# Nanobody variants against a DUF968 domain-containing protein

The target was a DUF968 domain-containing protein from Xanthomonas: MRHSTGTPTAEEVARFELSKEGPCMACVVRMAAGLLPQHLVVVGCDYNHCKSGNRRRGHLLGYALCVWHHRAHPMPRQTTSSTRDRYGPSLMDGSALFHGTYGSDDELIALQTEWIERQLVMA

The starting nanobody, numbered sequentially and not by an antibody scheme, was: QVQLQESGGGLVQAGGSLRLSCAASGFTFSDYGMGWYRQAPGKEREFVAWITNLGSPSYADSVKGRFTISRDNAKNTVYLQMNSLKPEDTAVYYCARREFIGLGLRMYWGQGTQVTVSS

Folding the sequences together gives this model.
């Protein structure tokens, strides 16, 4: 049995690149809750690699997050406080708060997978 | 137009099992991921399980190993097999579908089915 910790497959590379080119999954969740207007959903993101225990779970086990949700980098012309008010908590605000707001890693991975599969079906 | 109808809820003893079903209509079922959320009284609705249109399942940590999501595209139905039920699993269970509209996300919800797990 092989772990997904070695050189990424073509499928893993494609997921990584497609995720980074698309919307932030936390923004999408906040928008779906009616708490973020669609035009503020950030497109062009970091890829948050998920771990199992202290190990990275591989490229198929991750999802896109904008620079605010991933690294608490404020939006242009906004303070950290105003960005948090508009966009919600960042992962840097604490893992428990982040996942309580936007969902577990598994939920966000499922959402990212559905985004990618939806794009492929609609193509 | 989109309709999601849950069934299979009820009262069950701790340690027991239930199988929830969600019959879907008004869309091309095989093109969409489907899943389950639940809401206990006084709590926020929470993710339980998801299955993509290609059959890839995902689960909340609290249900992994106990719950199994599956789908039958010929019957336009998604299932949640719930084993080793605990009183903490008591909630209204909602079937859900997601739809991406550009960068937007629309959720579609069923009316819910009550699951009550007694100790």

Nothing was measured in a laboratory; every structure and outcome was a computed prediction.

Design 1. E99Y, in the nanobody's CDR3, was predicted to be unfavorable for binding relative to the starting design. The change replaced a negatively charged side chain with a larger, neutral aromatic one. Neither nanobody could be placed reliably on the target, so no contact explained the decline. The starting design remained the running best.

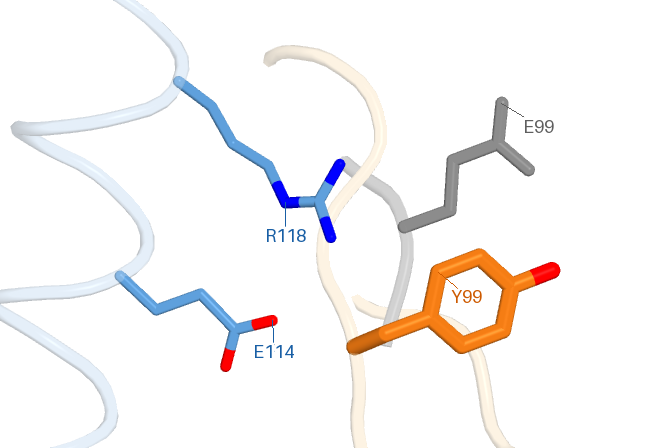
Close-up of E99Y, with the old side chain in gray, the new one in orange and target residues E114 and R118 in blue. In every panel, a dashed line is a polar contact in that particular model; the discussion ignores those that don't recur across predictions.

Design 2. Modeling suggested that L54A, in CDR2, left binding about where it was in the running best. Trimming leucine to a methyl group removed most of its hydrophobic surface. The binding geometry was uncertain both before and after, however, so the result said little about the role of this position. The leucine was kept.

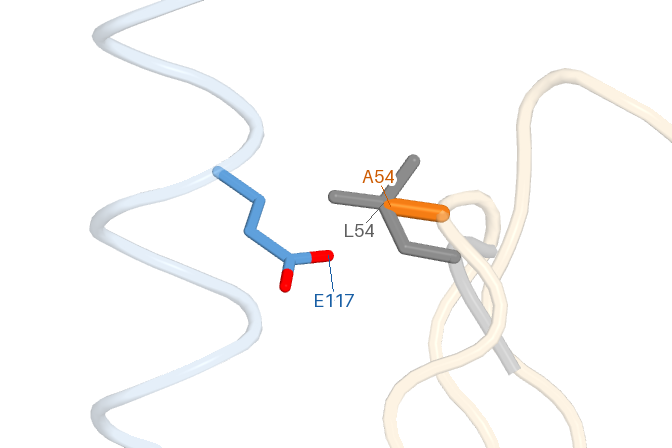
Close-up of L54A with target residue E117.

Design 3. Incorporating F100I, in CDR3, was expected to reduce affinity. The side chain stayed hydrophobic but went from a flat ring to a smaller, branched aliphatic group. This hinted that size or shape mattered here, although neither complex was modeled firmly enough to show why. The change was dropped.

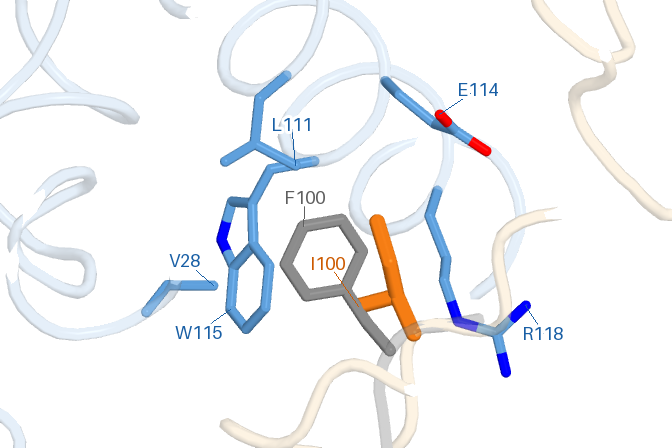
Close-up of F100I with target residues V28, L111, E114, W115 and R118.

Design 4. For L103F, in CDR3, the predicted affinity was an improvement over the running best. With leucine, the nanobody had no dependable placement; with phenylalanine, it took up a defined one. The ring lay against the target's loop residues P23, V41 and V43 and its helical residue W115. These formed a nonpolar patch, which a broad ring probably covered better than leucine could. L103F was carried forward.

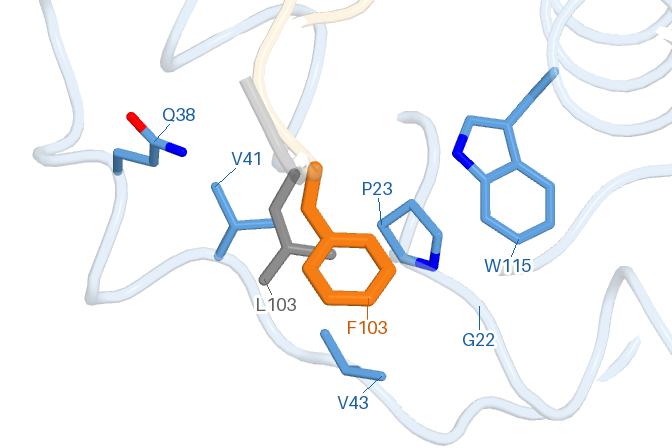
Close-up of L103F with target residues G22, P23, Q38, V41, V43 and W115.

Design 5. Taken on its own, G104I appeared in the prediction to disfavor binding. In the running best, this CDR3 glycine only grazed the target's M31 and Q38, and with isoleucine the placement became uncertain. A branched side chain may have lacked room there, or the loop may have needed a backbone shape that glycine adopts more easily. The glycine stayed.

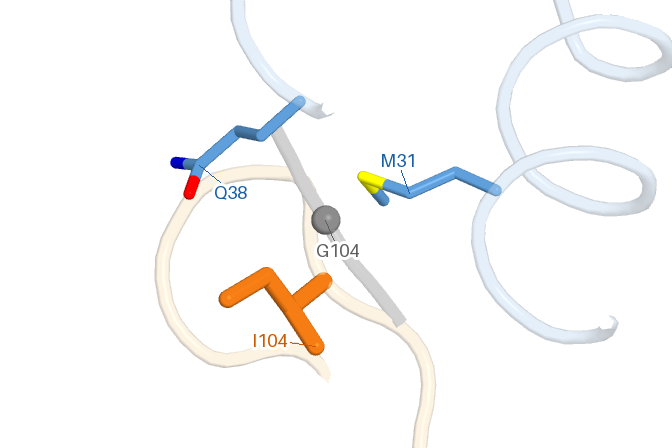
Close-up of G104I with target residues M31 and Q38.

Design 6. E99Y, now made in the presence of L103F, was again computed to be unfavorable for binding. The nanobody's E99 had made no consistent contact with the target, yet the tyrosine variant could not be positioned with confidence. The contacts therefore did not explain the loss, though an indirect effect on the shape of CDR3 was possible. The running best was unchanged.

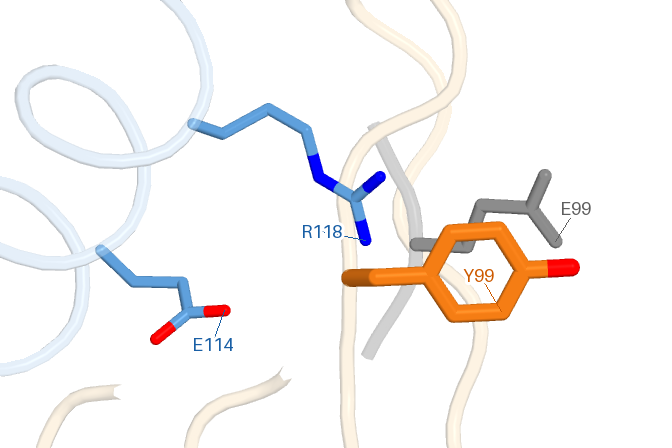
Close-up of E99Y with target residues E114 and R118.

Design 7. Modeling suggested that G33Y, in CDR1, greatly loosened binding compared with the running best. The glycine had just brushed the target's E114, and the tyrosine variant had no reliable binding geometry. Because glycine has no side chain, it lets a backbone approach a helix closely, and a bulky ring plausibly obstructed that approach. The change was not kept.

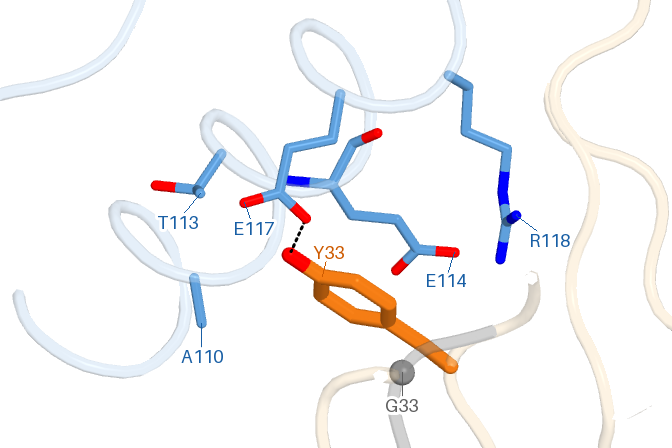
Close-up of G33Y with target residues A110, T113, E114, E117 and R118.

Design 8. Incorporating F100M was predicted to reduce affinity. The nanobody's F100 had rested against L111, E114, W115 and R118 along one target helix, with a backbone hydrogen bond to R118. With methionine, the complex was no longer well defined. A slender, flexible chain was probably a poor substitute for a rigid ring spanning successive helical turns. The methionine was set aside.

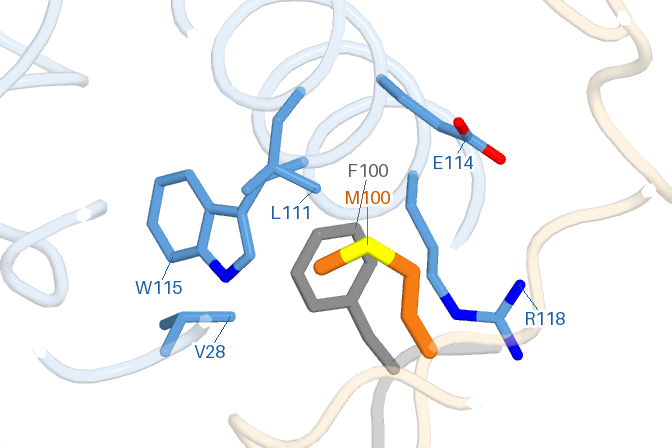
Close-up of F100M with target residues V28, L111, E114, W115 and R118.

Design 9. The computed affinity of F100W marked an improvement over the running best. Tryptophan kept the packing against the target's L111, W115 and R118 and also reached V28 on another helix, while the contact with E114 and the backbone hydrogen bond to R118 dropped away. Elsewhere, the backbone of the nanobody's G33 gained a hydrogen bond to the target's E114. The wider ring, the new bond or both may have helped in this setting. The running best became F100W/L103F.

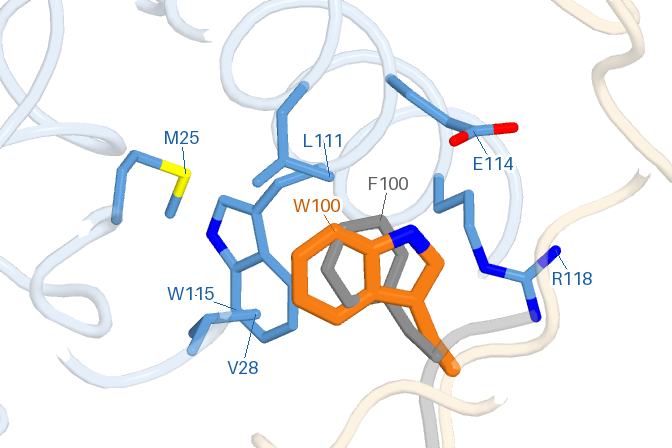
Close-up of F100W with target residues M25, V28, L111, E114, W115 and R118.

Design 10. On its own, G33K appeared to disfavor binding strongly in the prediction. The glycine backbone had been hydrogen-bonded to the target's E114, whereas the lysine variant could not be placed reliably. A positive charge might have seemed a good match for that glutamate, but the result suggested that room for a close backbone approach mattered more than charge pairing. The glycine was retained.

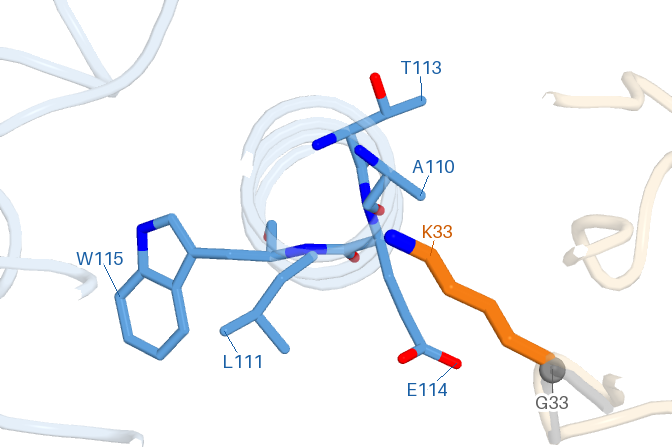
Close-up of G33K, laid onto the earlier design's pose, with target residues A110, L111, T113, E114 and W115.

Design 11. L105F, in CDR3, was predicted to be highly favorable for binding. Leucine had touched the target's V28, A32 and L111; phenylalanine kept these and added V29, probably filling the nonpolar surface across the two helices more completely. The neighboring contacts also shifted. The nanobody's F103 now packed against the target's Q38 and made a backbone hydrogen bond to it, while I101 lost its own backbone bond to that residue. The gain came even though the nanobody's K64 moved near the target's similarly charged R57. The running best became F100W/L103F/L105F.

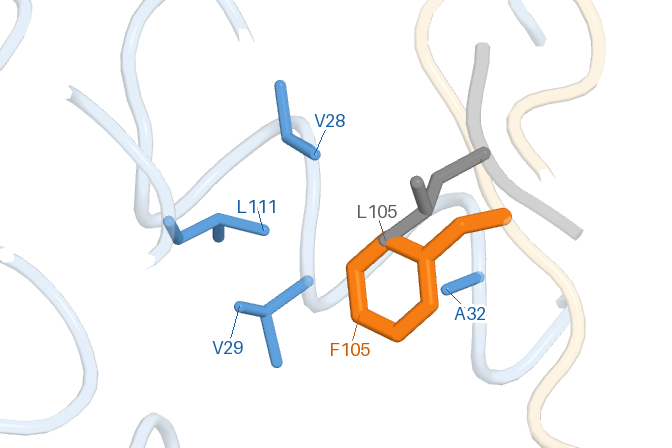
Close-up of L105F with target residues V28, V29, A32 and L111.

Design 12. The modeled complex suggested that S56T, in CDR2, did not appreciably change binding. Threonine preserved the hydrogen bond that serine had made to the target's E117 and added packing against T113. Meanwhile, the nanobody's W50 lost its contact with the target's A110. The packing gained and lost may have balanced, with either hydroxyl able to serve the glutamate. The serine was kept.

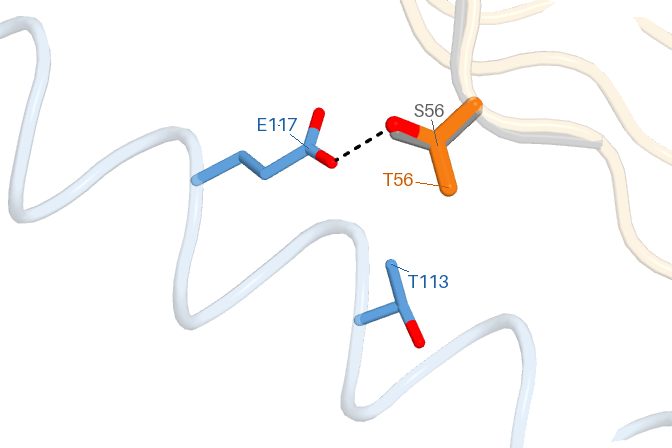
Close-up of S56T with target residues T113 and E117.

Design 13. Incorporating F103Y was expected to leave affinity essentially unaltered. Like phenylalanine, tyrosine lay against the target's P23, Q38, V41 and V43 and made the backbone hydrogen bond to Q38. The shared ring seemed to do the work, and the added hydroxyl found no new partner on the target. The running best retained F103.

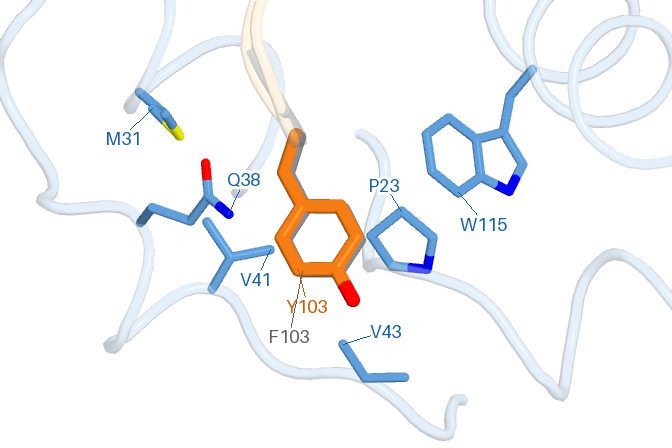
Close-up of F103Y with target residues P23, M31, Q38, V41, V43 and W115.

Design 14. For F105Y, the predicted affinity showed no real departure from the running best. Tyrosine held the contacts with the target's V28, A32 and L111 but lost V29. Leucine had touched the same residues as tyrosine and fared much less well, so the advantage of a six-membered ring probably lay in how it fitted the patch more than in reaching V29. F105 stayed in place.

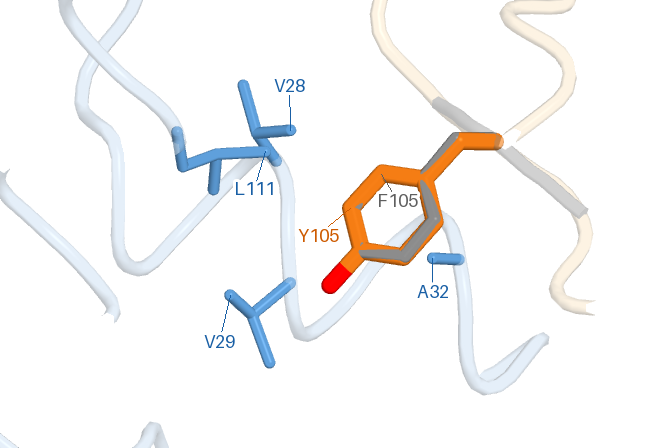
Close-up of F105Y with target residues V28, V29, A32 and L111.

Design 15. Taken alone, G33R appeared in the model to disfavor binding by a large margin. The running best had a hydrogen bond from the G33 backbone to the target's E114, while the arginine variant had no trustworthy placement. Tyrosine, lysine and arginine had now all brought steep declines, which pointed to their bulk as the common cause. The change was discarded.

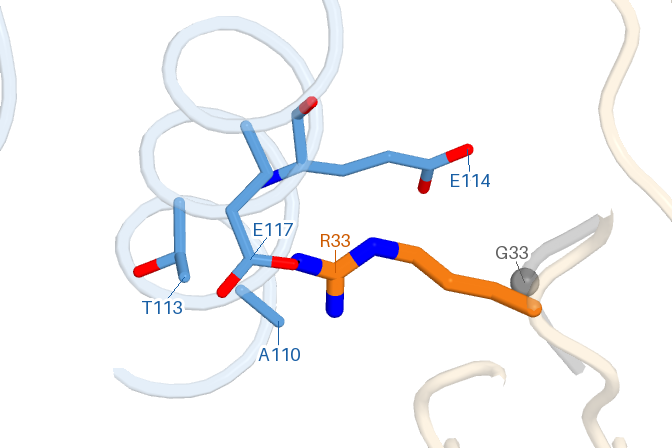
Close-up of G33R with target residues A110, T113, E114 and E117.

Design 16. W100N was computed to be highly unfavorable for binding. Tryptophan in the running best had spread across the target's V28, L111, E114, W115 and R118, of which asparagine reached only R118. The nanobody's F103 also lost its backbone hydrogen bond to the target's Q38. The small polar amide probably left the nonpolar surface uncovered and gave the rest of CDR3 less support. W100 was retained.

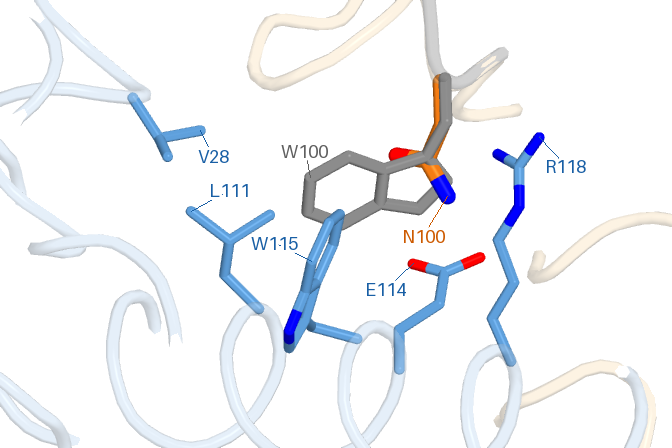
Close-up of W100N with target residues V28, L111, E114, W115 and R118.

Design 17. The modeled complex suggested that F105W loosened binding greatly. Tryptophan touched the same target residues as phenylalanine, namely V28, V29, A32 and L111, but contacts changed elsewhere. The nanobody's G33 and F103 lost their backbone hydrogen bonds to the target's E114 and Q38, respectively. Its W100 gained a hydrogen bond to E114 but came away from V28. The larger ring may have fitted only by displacing the surrounding interface. The change was not carried forward.

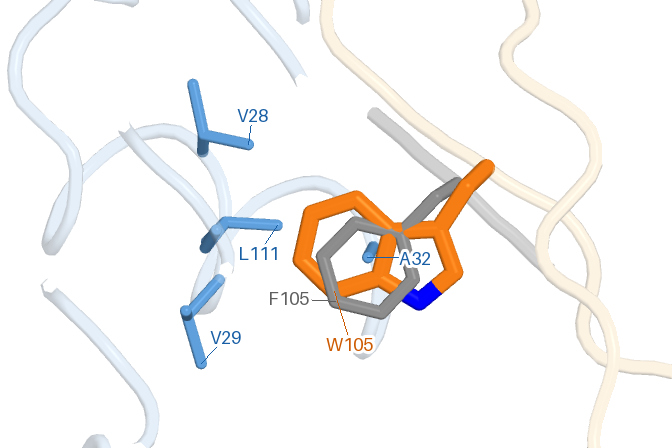
Close-up of F105W with target residues V28, V29, A32 and L111.

Design 18. For W100F, which restored the starting residue, the predicted affinity was about level with the running best. Phenylalanine gave up the target's V28 but kept L111, E114, W115 and R118, and the nanobody's T52 gained packing against the target's T113. The advantage that tryptophan had shown in design 9 was thus no longer evident, perhaps because the nanobody's F105 now covered the surface around V28 well enough. The running best kept W100.

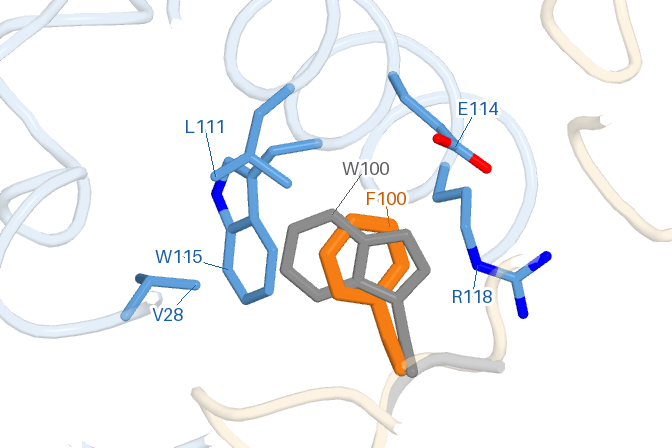
Close-up of W100F with target residues V28, L111, E114, W115 and R118.

The best design overall was F100W/L103F/L105F, which had a confidently modeled interface and was predicted to bind far better than the start. Its sequence was: QVQLQESGGGLVQAGGSLRLSCAASGFTFSDYGMGWYRQAPGKEREFVAWITNLGSPSYADSVKGRFTISRDNAKNTVYLQMNSLKPEDTAVYYCARREWIGFGFRMYWGQGTQVTVSS

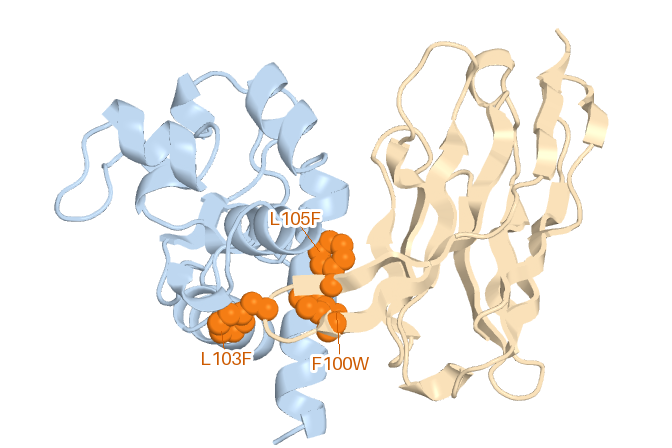
The whole final complex, with the target in pale blue, the nanobody in pale orange and the side chains of F100W/L103F/L105F as orange spheres.

In the final model, much of the nanobody lay along the target helix that includes D106 through V121. Its framework residues Y37 and F47 met the target's E107, with Y37 forming a hydrogen bond, while F47, W50 and S58 covered the target's A110. The target's E114 took hydrogen bonds from the nanobody's W50 and G33 backbone and a salt bridge from R98. The target's E117 was hydrogen-bonded by T52 and S56, and its loop residue R57 formed a salt bridge with the nanobody's D61. Most of these nanobody positions were never varied, so their importance was inferred from the structure alone.

The predictions favored a binder that paired these polar contacts with three aromatic CDR3 side chains on the target's nonpolar surface. Position 100 was best served by tryptophan, or equally by phenylalanine once F105 was present, and poorly by isoleucine, methionine or asparagine. Positions 103 and 105 each favored phenylalanine or tyrosine over leucine, and position 56 accepted either serine or threonine. The predictions weighed against tyrosine in place of E99 and isoleucine in place of G104, and heavily against tryptophan at 105 or a bulky side chain in place of G33.